Interviewer: Which surface of the target does this minibinder cover?

Designer: The target is a DNA-binding MarR family transcriptional regulator from Actinomycetes. The binder's two helices cover a pair of strands, the charged loop between them, a neighbouring loop and part of a helix. All structures here are computed, and so are the effects on binding drawn from them; nothing is measured.

Interviewer: The target sequence is: MEDAVDRILGQWRRERPDDVDDLWPMGLVGRIQRLDRILDRELKAFYATRDLELWEADVLLTLRRSGAPYALTPGALLKAAMITSGAMTNRIDRLEAKGLVQRSPGPDDRRSVRVQLTPRALELIDEFFAEHMANEARLFAALTAGEREQLAALLRTALHALGDTDIT

The starting binder is: LSEEAIKEAREILSEIASVQKLAQLWKDVIKEKPRLYTKESAKRITDYHNKTLKTVNRDLKKVLQ

Modelled complex:
């Protein structure tokens, strides 16, 4: 059973036969990069049927999982998001225009603006959440439950070693 | 009152109105769709808006002095 990365590694083995034992990092990096691209495409397709861009869904889900009152500063949003992204101000503007979030003064400091889910957004998220989880699960349906757990654990080890440990 | 104070007071009044509108939308949904919220979540939302209103009202008083 071979994938595209096996084909690419085959090319490198032919072009650099003296480096064959050193090619192993490409097998990991290449597969992660190709999976990321495929997941990005599939998740964008899922949210497009709901009139949402992927980054809009990411902001909404970040606010939803932060707990009531579902309000964060823009800086806290950037730190807590699954998918890091610039231009948060423009993204909040577009979500506000859609009626999915609202800016308000901070509860302790009027100048510390918070972005809060609207009730409409909470309802929307809770309607699609089961389908969102099923869509992600189908992308890994070729793996057993044990294999999915092992893959997640190995990725966790790598991310922890690289310092990706906090969302605050 | 100076023109700058009147302008800031209008901004704060607009903020108060916006927070009050959002708080009312949350109250209505909590009452109409209680399965979406725990008692604790509803309290956190209500307390959040009340605290925000206290802050903006305090700043309005300062501007009007």
């Amino acid at each position: 059973m071979e994938d595209a990365v096996d084909r690419i590694l085959g090319q490198w083995r032919r072009e650099r036969p003296d480096d064959v034992d050193d090619l192993w990092p490409m097998g990991l990096v290449g597969r992660i990069q190709r999976l990321d691209r495929i997941l990005d495409r599939e998740l964008k397709a899922f949210y497009a049927t709901r009139d949402l861009e992927l980054w809009e869904a990411d902001v909404l889900l970040t606010l939803r999982r932060s707990g009531a009152p579902y309000a964060l500063t823009p800086g806290a949003l950037l730190k807590a998001a699954m998918i890091t992204s610039g231009a948060m101000t423009n993204r909040i503007d577009r979500l506000e225009a859609k009626g999915l979030v609202q800016r308000s003064p901070g509860p302790d400091d009027r100048r510390s603006v918070r972005v809060q889910l609207t009730p409409r957004a909470l309802e929307l998220i809770d309607e699609f959440f089961a389908e969102h989880m099923a869509n992600e699960a189908r992308l890994f349906a070729a793996l057993t439950a044990g294999e999915r757990e092992q893959l997640a654990a190995l990725l966790r080890t790598a991310l922890h070693a690289l310092g990706d440990t906090d969302i605050t | 009152l100076s023109e700058e104070a009147i302008k800031e007071a209008r901004e704060i009044l607009s903020e108060i109105a916006s927070v009050q509108k959002l708080a009312q939308l949350w109250k209505d949904v909590i009452k109409e769709k209680p399965r979406l919220y725990t008692k604790e979540s509803a309290k956190r939302i209500t307390d959040y808006h009340n605290k925000t209103l206290k802050t903006v009202n305090r700043d309005l008083k300062k501007v009007l002095q």

The first trial is Y48L. Binder Y48, on the second helix, lies against target P69, A71, P107, R114 and Q116. What happens?

Designer: A large predicted loss, with no reliable placement of the binder. Leucine probably lacks the reach and flat surface that let tyrosine span both target loops.

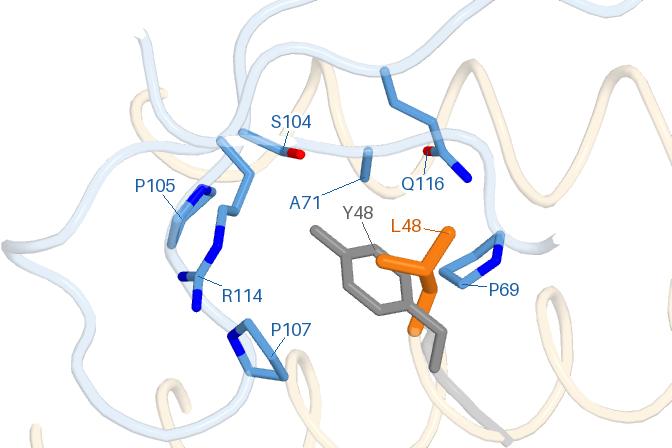
Y48L overlaid on the parent pose near target P69, P107 and Q116, with the old side chain gray, the new one orange and target residues blue. Dashes in these pictures mark polar contacts in a single prediction; the description keeps to bonds found in a majority of the models.

Interviewer: What about E8D, L22Y and H49L? Binder E8 forms salt bridges with target R110 and R111, L22 touches Q102, and H49 hydrogen-bonds to Q116.

Designer: The predicted loss is large, and no convincing complex forms. Leucine cannot keep the Q116 hydrogen bond, and tyrosine may crowd the strands, but the edits' effects cannot be separated.

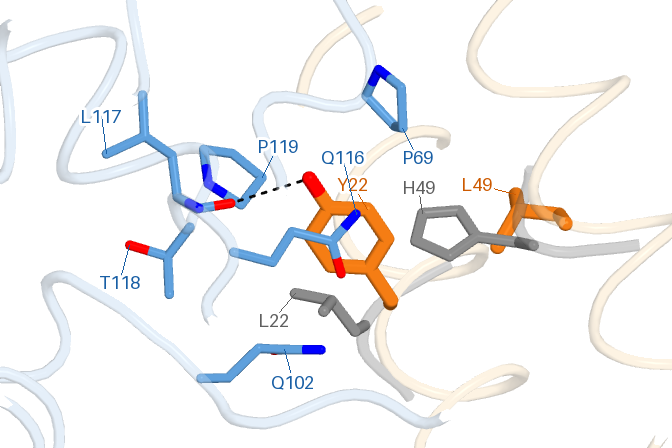
L22Y and H49L near target Q102, Q116 and T118.

Interviewer: Next come E8Y, L22H and K51T. Binder E8 and L22 have those same partners, while K51 rests on target P107 and pairs with D108.

Designer: This brings a predicted gain and becomes the parent sequence. Y8 lies against target R110 and hydrogen-bonds to it, H22 touches Q102 and T118 and bonds to Q116, and T51 keeps P107. An aromatic ring suits arginine's flat charged group, which may offset the lost salt bridges, though no edit is isolated.

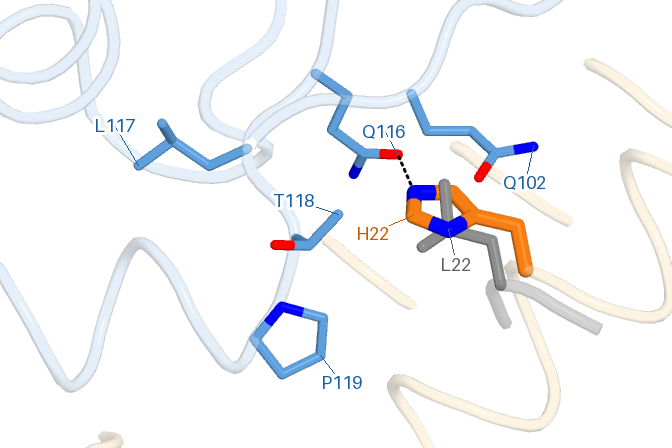
L22H beside target Q102, Q116 and T118.

Interviewer: On the first helix, I12 touches target R110, S18 hydrogen-bonds to Q102, and L25 meets P119. How do I12V, S18T and L25V fare?

Designer: Predicted binding is about level, so the parent sequence stays. Both valines keep their positions' partners, suggesting smaller hydrophobic groups suffice. T18 gives up the hydrogen bond and only grazes target R103.

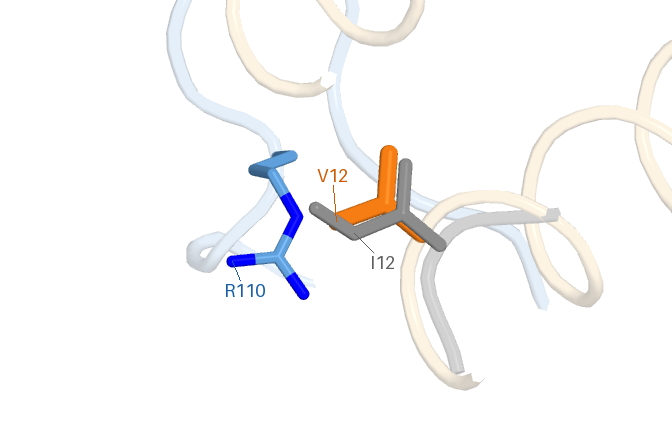
I12V beside target R110.

Interviewer: Take R35M, S41N and T51I. Binder R35 has no lasting contact, S41 brushes target A68 and Y70, and T51 sits on P107.

Designer: Together they give a large predicted loss. M35 remains unengaged, N41 meets target A68, and I51 keeps P107. Elsewhere, binder Y48 loses Q116 and T55 loses R110, but these modest shifts do not explain so large a drop.

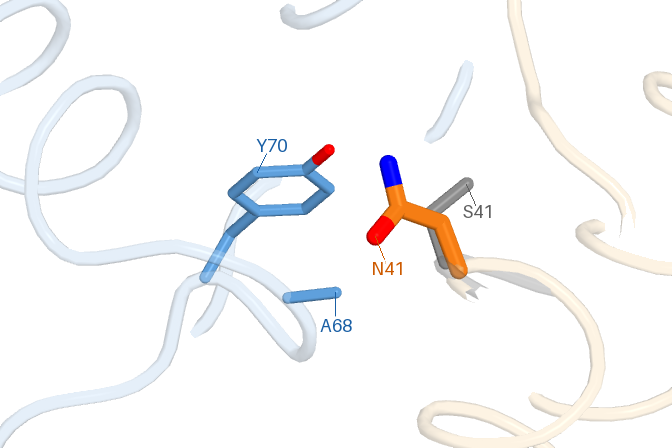
S41N near target A68 and Y70.

Interviewer: And K33Y, R44F and I45K? K33, in the binder's loop, forms a salt bridge with target E123. R44 lies against target A68, and I45 against A68 and P69.

Designer: The result is a large predicted loss, with the binder's position uncertain. Tyrosine cannot make that salt bridge, and lysine brings a charge to a nonpolar patch. Either could contribute.

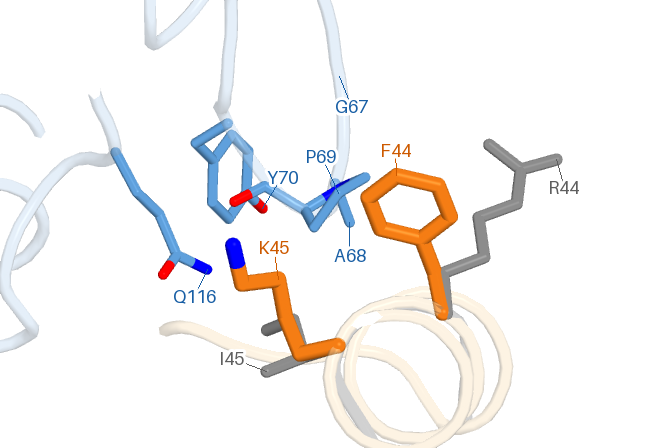
I45K and R44F overlaid on the parent pose near target A68, P69 and Y70.

Interviewer: What of K33N, S41M and I45L? These replace the same partners of target E123, A68 and P69, and the serine skimming A68 and Y70.

Designer: Again the predicted loss is large, leaving no trustworthy pose. Asparagine removes the charge facing target E123, and the other side chains may fit the A68 loop poorly, but the cause is unresolved.

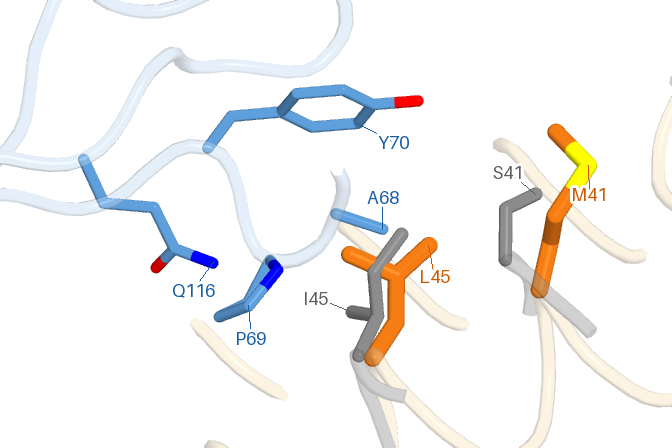
I45L and S41M overlaid on the parent pose near target A68, P69 and Y70.

Interviewer: Y48N puts a small polar residue in place of the tyrosine spanning target P69, A71, P107, R114 and Q116. What follows?

Designer: A large predicted loss, and the binder finds no dependable seat. Since leucine fares likewise, the ring's size and shape probably matter more than polarity or hydrophobicity alone.

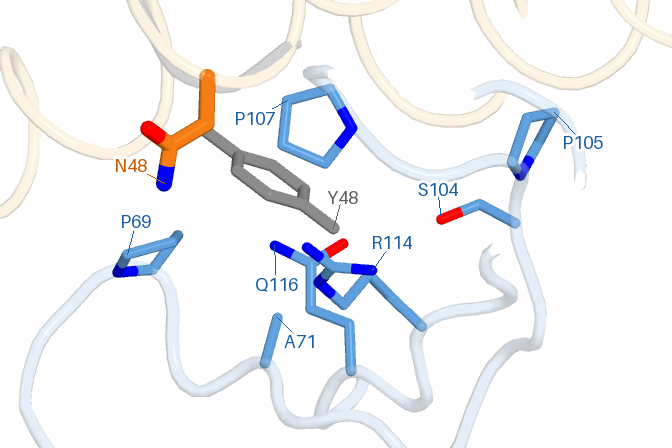
Y48N overlaid on the parent pose near target P69, P107 and R114.

Interviewer: Consider H22L, V29H and K33R. Binder H22 contacts target Q102, T118 and Q116, V29 touches P119, and K33 pairs with E123.

Designer: They yield a predicted gain, and all are carried forward. L22, the starting residue again, touches target Q102, H29 keeps P119, and R33 keeps the salt bridge. Binder L36 now reaches D126, although L25 and Y48 shed some contact. A better fit along the target helix is plausible, with credit belonging to the set.

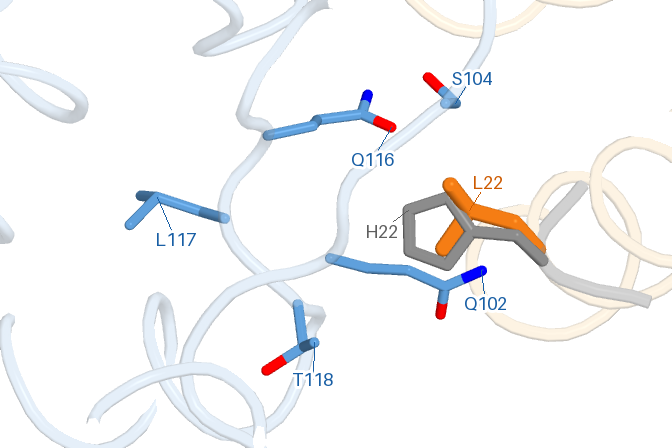
H22L near target Q102, Q116 and T118.

Interviewer: How about Y37A, R44E and I45T? Binder Y37 leans on target L122, R44 on A68, and I45 on A68 and P69.

Designer: That trial shows a large predicted loss. A37 makes no lasting contact and T45 only skims the target, while E44 still touches A68. Shrinking the side chains at 37 and 45 probably uncovers nonpolar surface.

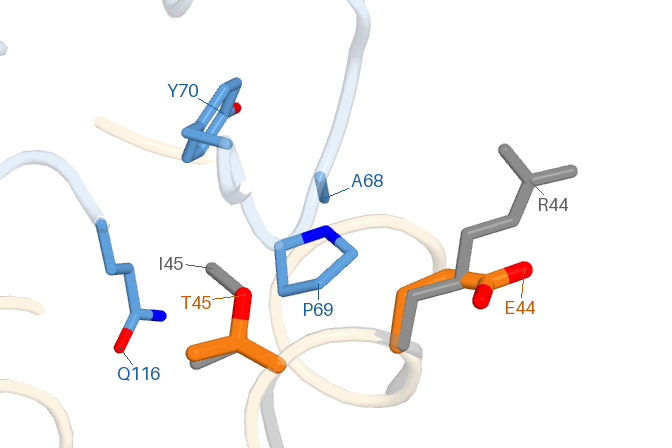
I45T and R44E beside target A68, P69 and Q116.

Interviewer: Now L25M, S41M and T55W. Binder L25 grazes target P119, and S41 grazes A68 and Y70. T55 touches target P107 and D109 and hydrogen-bonds to the P107 backbone.

Designer: A large loss is predicted. M25 settles against target T118 and P119, and M41 against A68, but W55 meets D108 without the backbone bond. Tryptophan may be too bulky for this loop; added contact elsewhere does not guarantee a better interface.

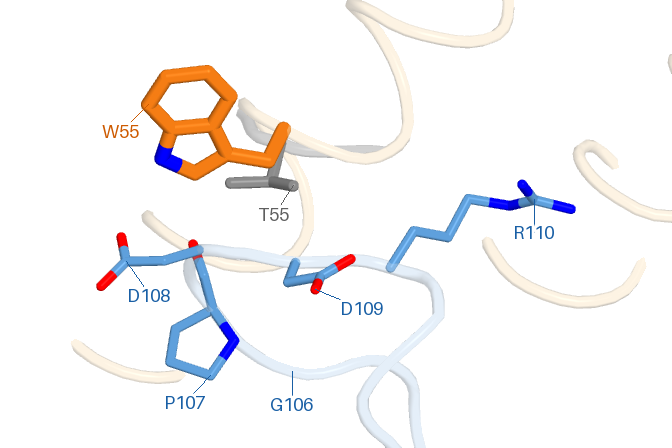
T55W beside target P107, D108 and D109.

Interviewer: What does Y37I do alone, replacing the ring against target L122?

Designer: It causes a large predicted loss, with no credible bound arrangement. Isoleucine is hydrophobic too, so the position appears to need tyrosine's reach or shape, consistent with the trial containing Y37A.

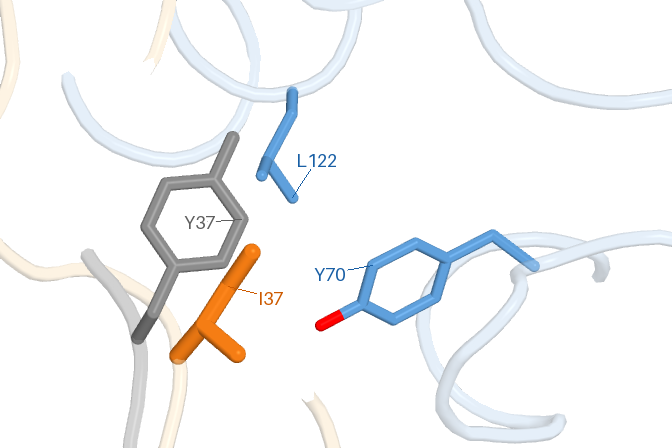
Y37I overlaid on the parent pose near target Y70 and L122.

Interviewer: T51K restores the starting lysine where threonine touches target P107. Does it matter?

Designer: The prediction is essentially unchanged, and the parent sequence keeps threonine. K51 touches target P107 and regains the D108 salt bridge. Such a pair may add little because both charges are already well served by water.

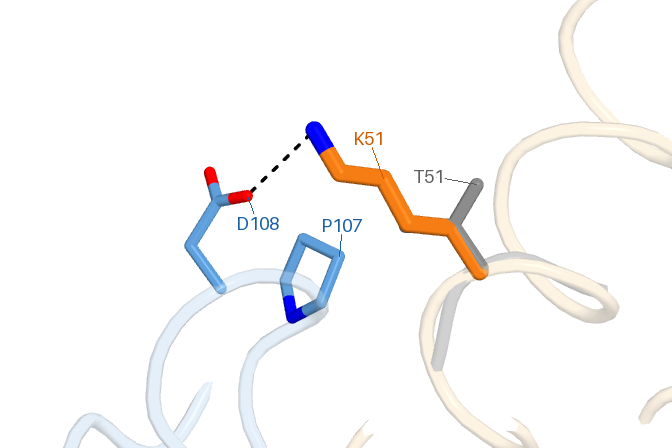
T51K beside target P107 and D108.

Interviewer: Then L22R, L25M and R58L. Binder L22 rests on target Q102, while L25 and R58 lightly touch P119 and D108, respectively.

Designer: Neither gain nor loss is predicted, so these are not kept. R22 lies along target Q102 and S104 and hydrogen-bonds to the R103 backbone, M25 meets P119, and L58 is unengaged. Binder S18 loses its Q102 bond, so the changes may cancel.

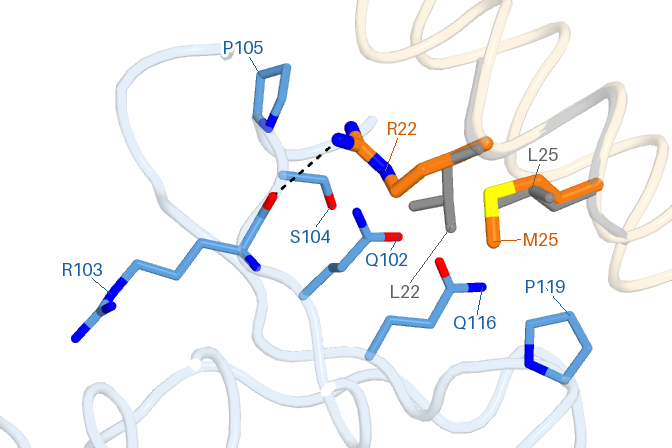
L22R and L25M near target Q102, R103, S104 and P119.

Interviewer: What happens with I12V, Y37A and R44A, whose old side chains touch target R110, L122 and A68, respectively?

Designer: There is a large predicted loss, and no clear pose emerges. I12V appears in an earlier neutral trial, whereas every replacement of Y37 accompanies a loss. That makes Y37A the likeliest cause, without clearing R44A.

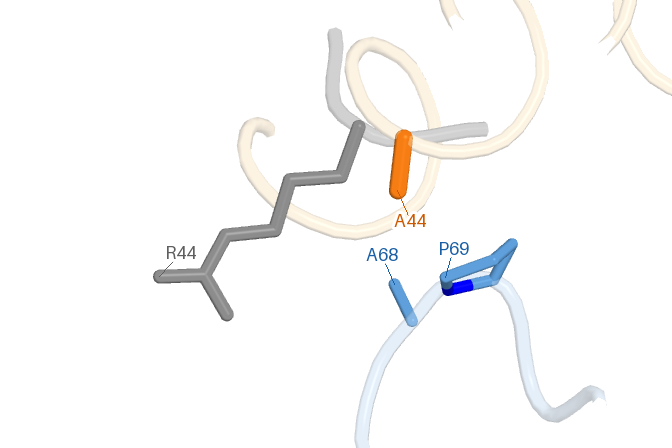
R44A overlaid on the parent pose near target A68 and P69.

Interviewer: And L36R, T52V and T55D? Binder L36 contacts target E123 and D126, T52 sits on P105, and T55 bonds to the P107 backbone while touching P107 and D109.

Designer: A predicted loss, though milder than the previous one. R36 forms a salt bridge with target D126, and V52 covers P105 and P107. D55 bonds to the D108 backbone but sits near that residue's negative charge, so repulsion may outweigh the additions.

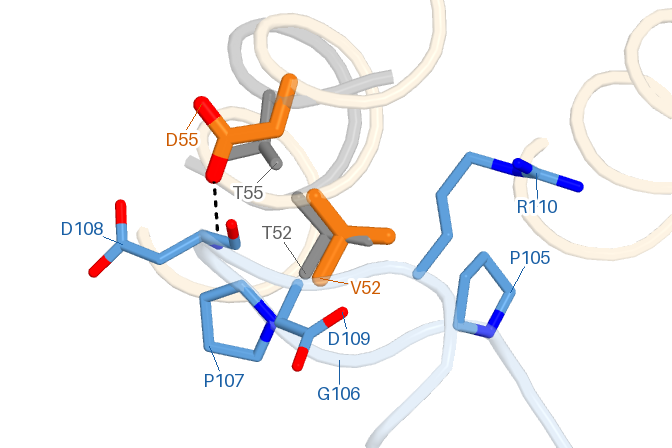
T55D and T52V near target P105, P107 and D108.

Interviewer: W26Y changes the first-helix residue lying against target Y70, L117, T118, P119 and L122. How does it fare?

Designer: It gives a predicted gain and enters the parent sequence. Y26 gives up target Y70, keeps the other partners and hydrogen-bonds to the L117 backbone. Binder L22 also reaches Q116 and T118, and S18 gains a backbone hydrogen bond with Q102. The smaller ring, with its hydroxyl, probably lets this helix seat better.

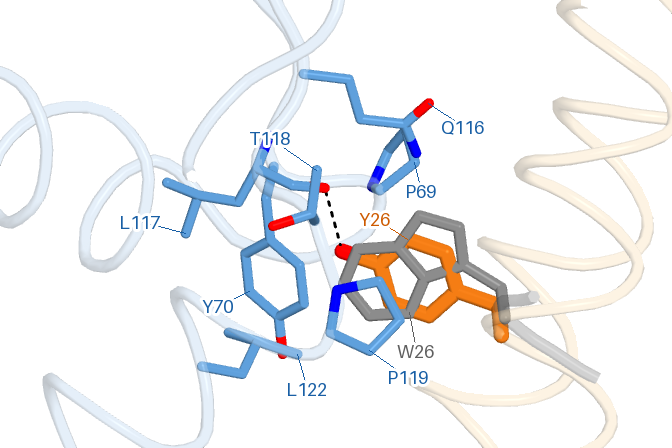
W26Y among target Y70, L117, P119 and L122.

Interviewer: What about S18I, where the serine hydrogen-bonds to target Q102?

Designer: Predicted binding holds about steady, and serine stays. I18 lies against target Q102 and S104, apparently trading hydrogen bonds for packing of similar worth.

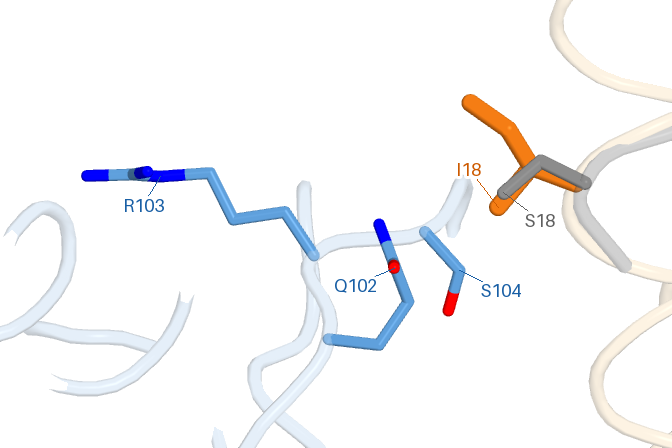
S18I beside target Q102, R103 and S104.

Interviewer: Which design ranks best overall?

Designer: The one carrying E8Y, W26Y, V29H, K33R and K51T, a large predicted gain over the start, with a confidently modelled interface. Its sequence is: LSEEAIKYAREILSEIASVQKLAQLYKDHIKERPRLYTKESAKRITDYHNTTLKTVNRDLKKVLQ

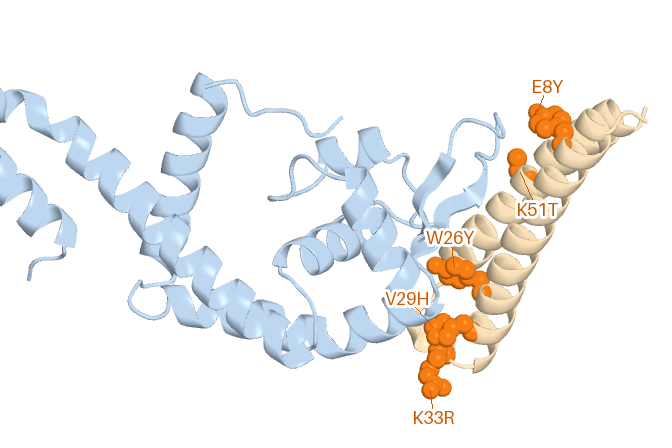
The whole final complex, with the target pale blue, the binder pale orange and side chains that differ from the start as orange spheres.

Interviewer: What does this target want from a binder?

Designer: The predictions favor tyrosine at binder positions 48, 37 and 26, each supported by single edits. Y48 spans the target's P69 and P107 loops, Y37 covers L122, and Y26 combines packing around P119 with a bond to the L117 backbone.

Less certainly, since the evidence comes from combined edits, they favor isoleucine at 45 against target A68 and P69, a positive charge at 33 facing E123, and hydrogen bonds from H49 to target Q116 and T55 to the P107 backbone. The best design also surrounds target R110 with Y8, I12, E15, V56 and D59. Binder positions 18, 22 and 25 tolerate some variety, and 51 accepts threonine or lysine.

The predictions argue against replacing the rings at 37 and 48 with smaller, nonaromatic side chains. More tentatively, they disfavor enlarging S41, making position 45 polar or charged, and placing bulk or an acid at 55 beside target D108.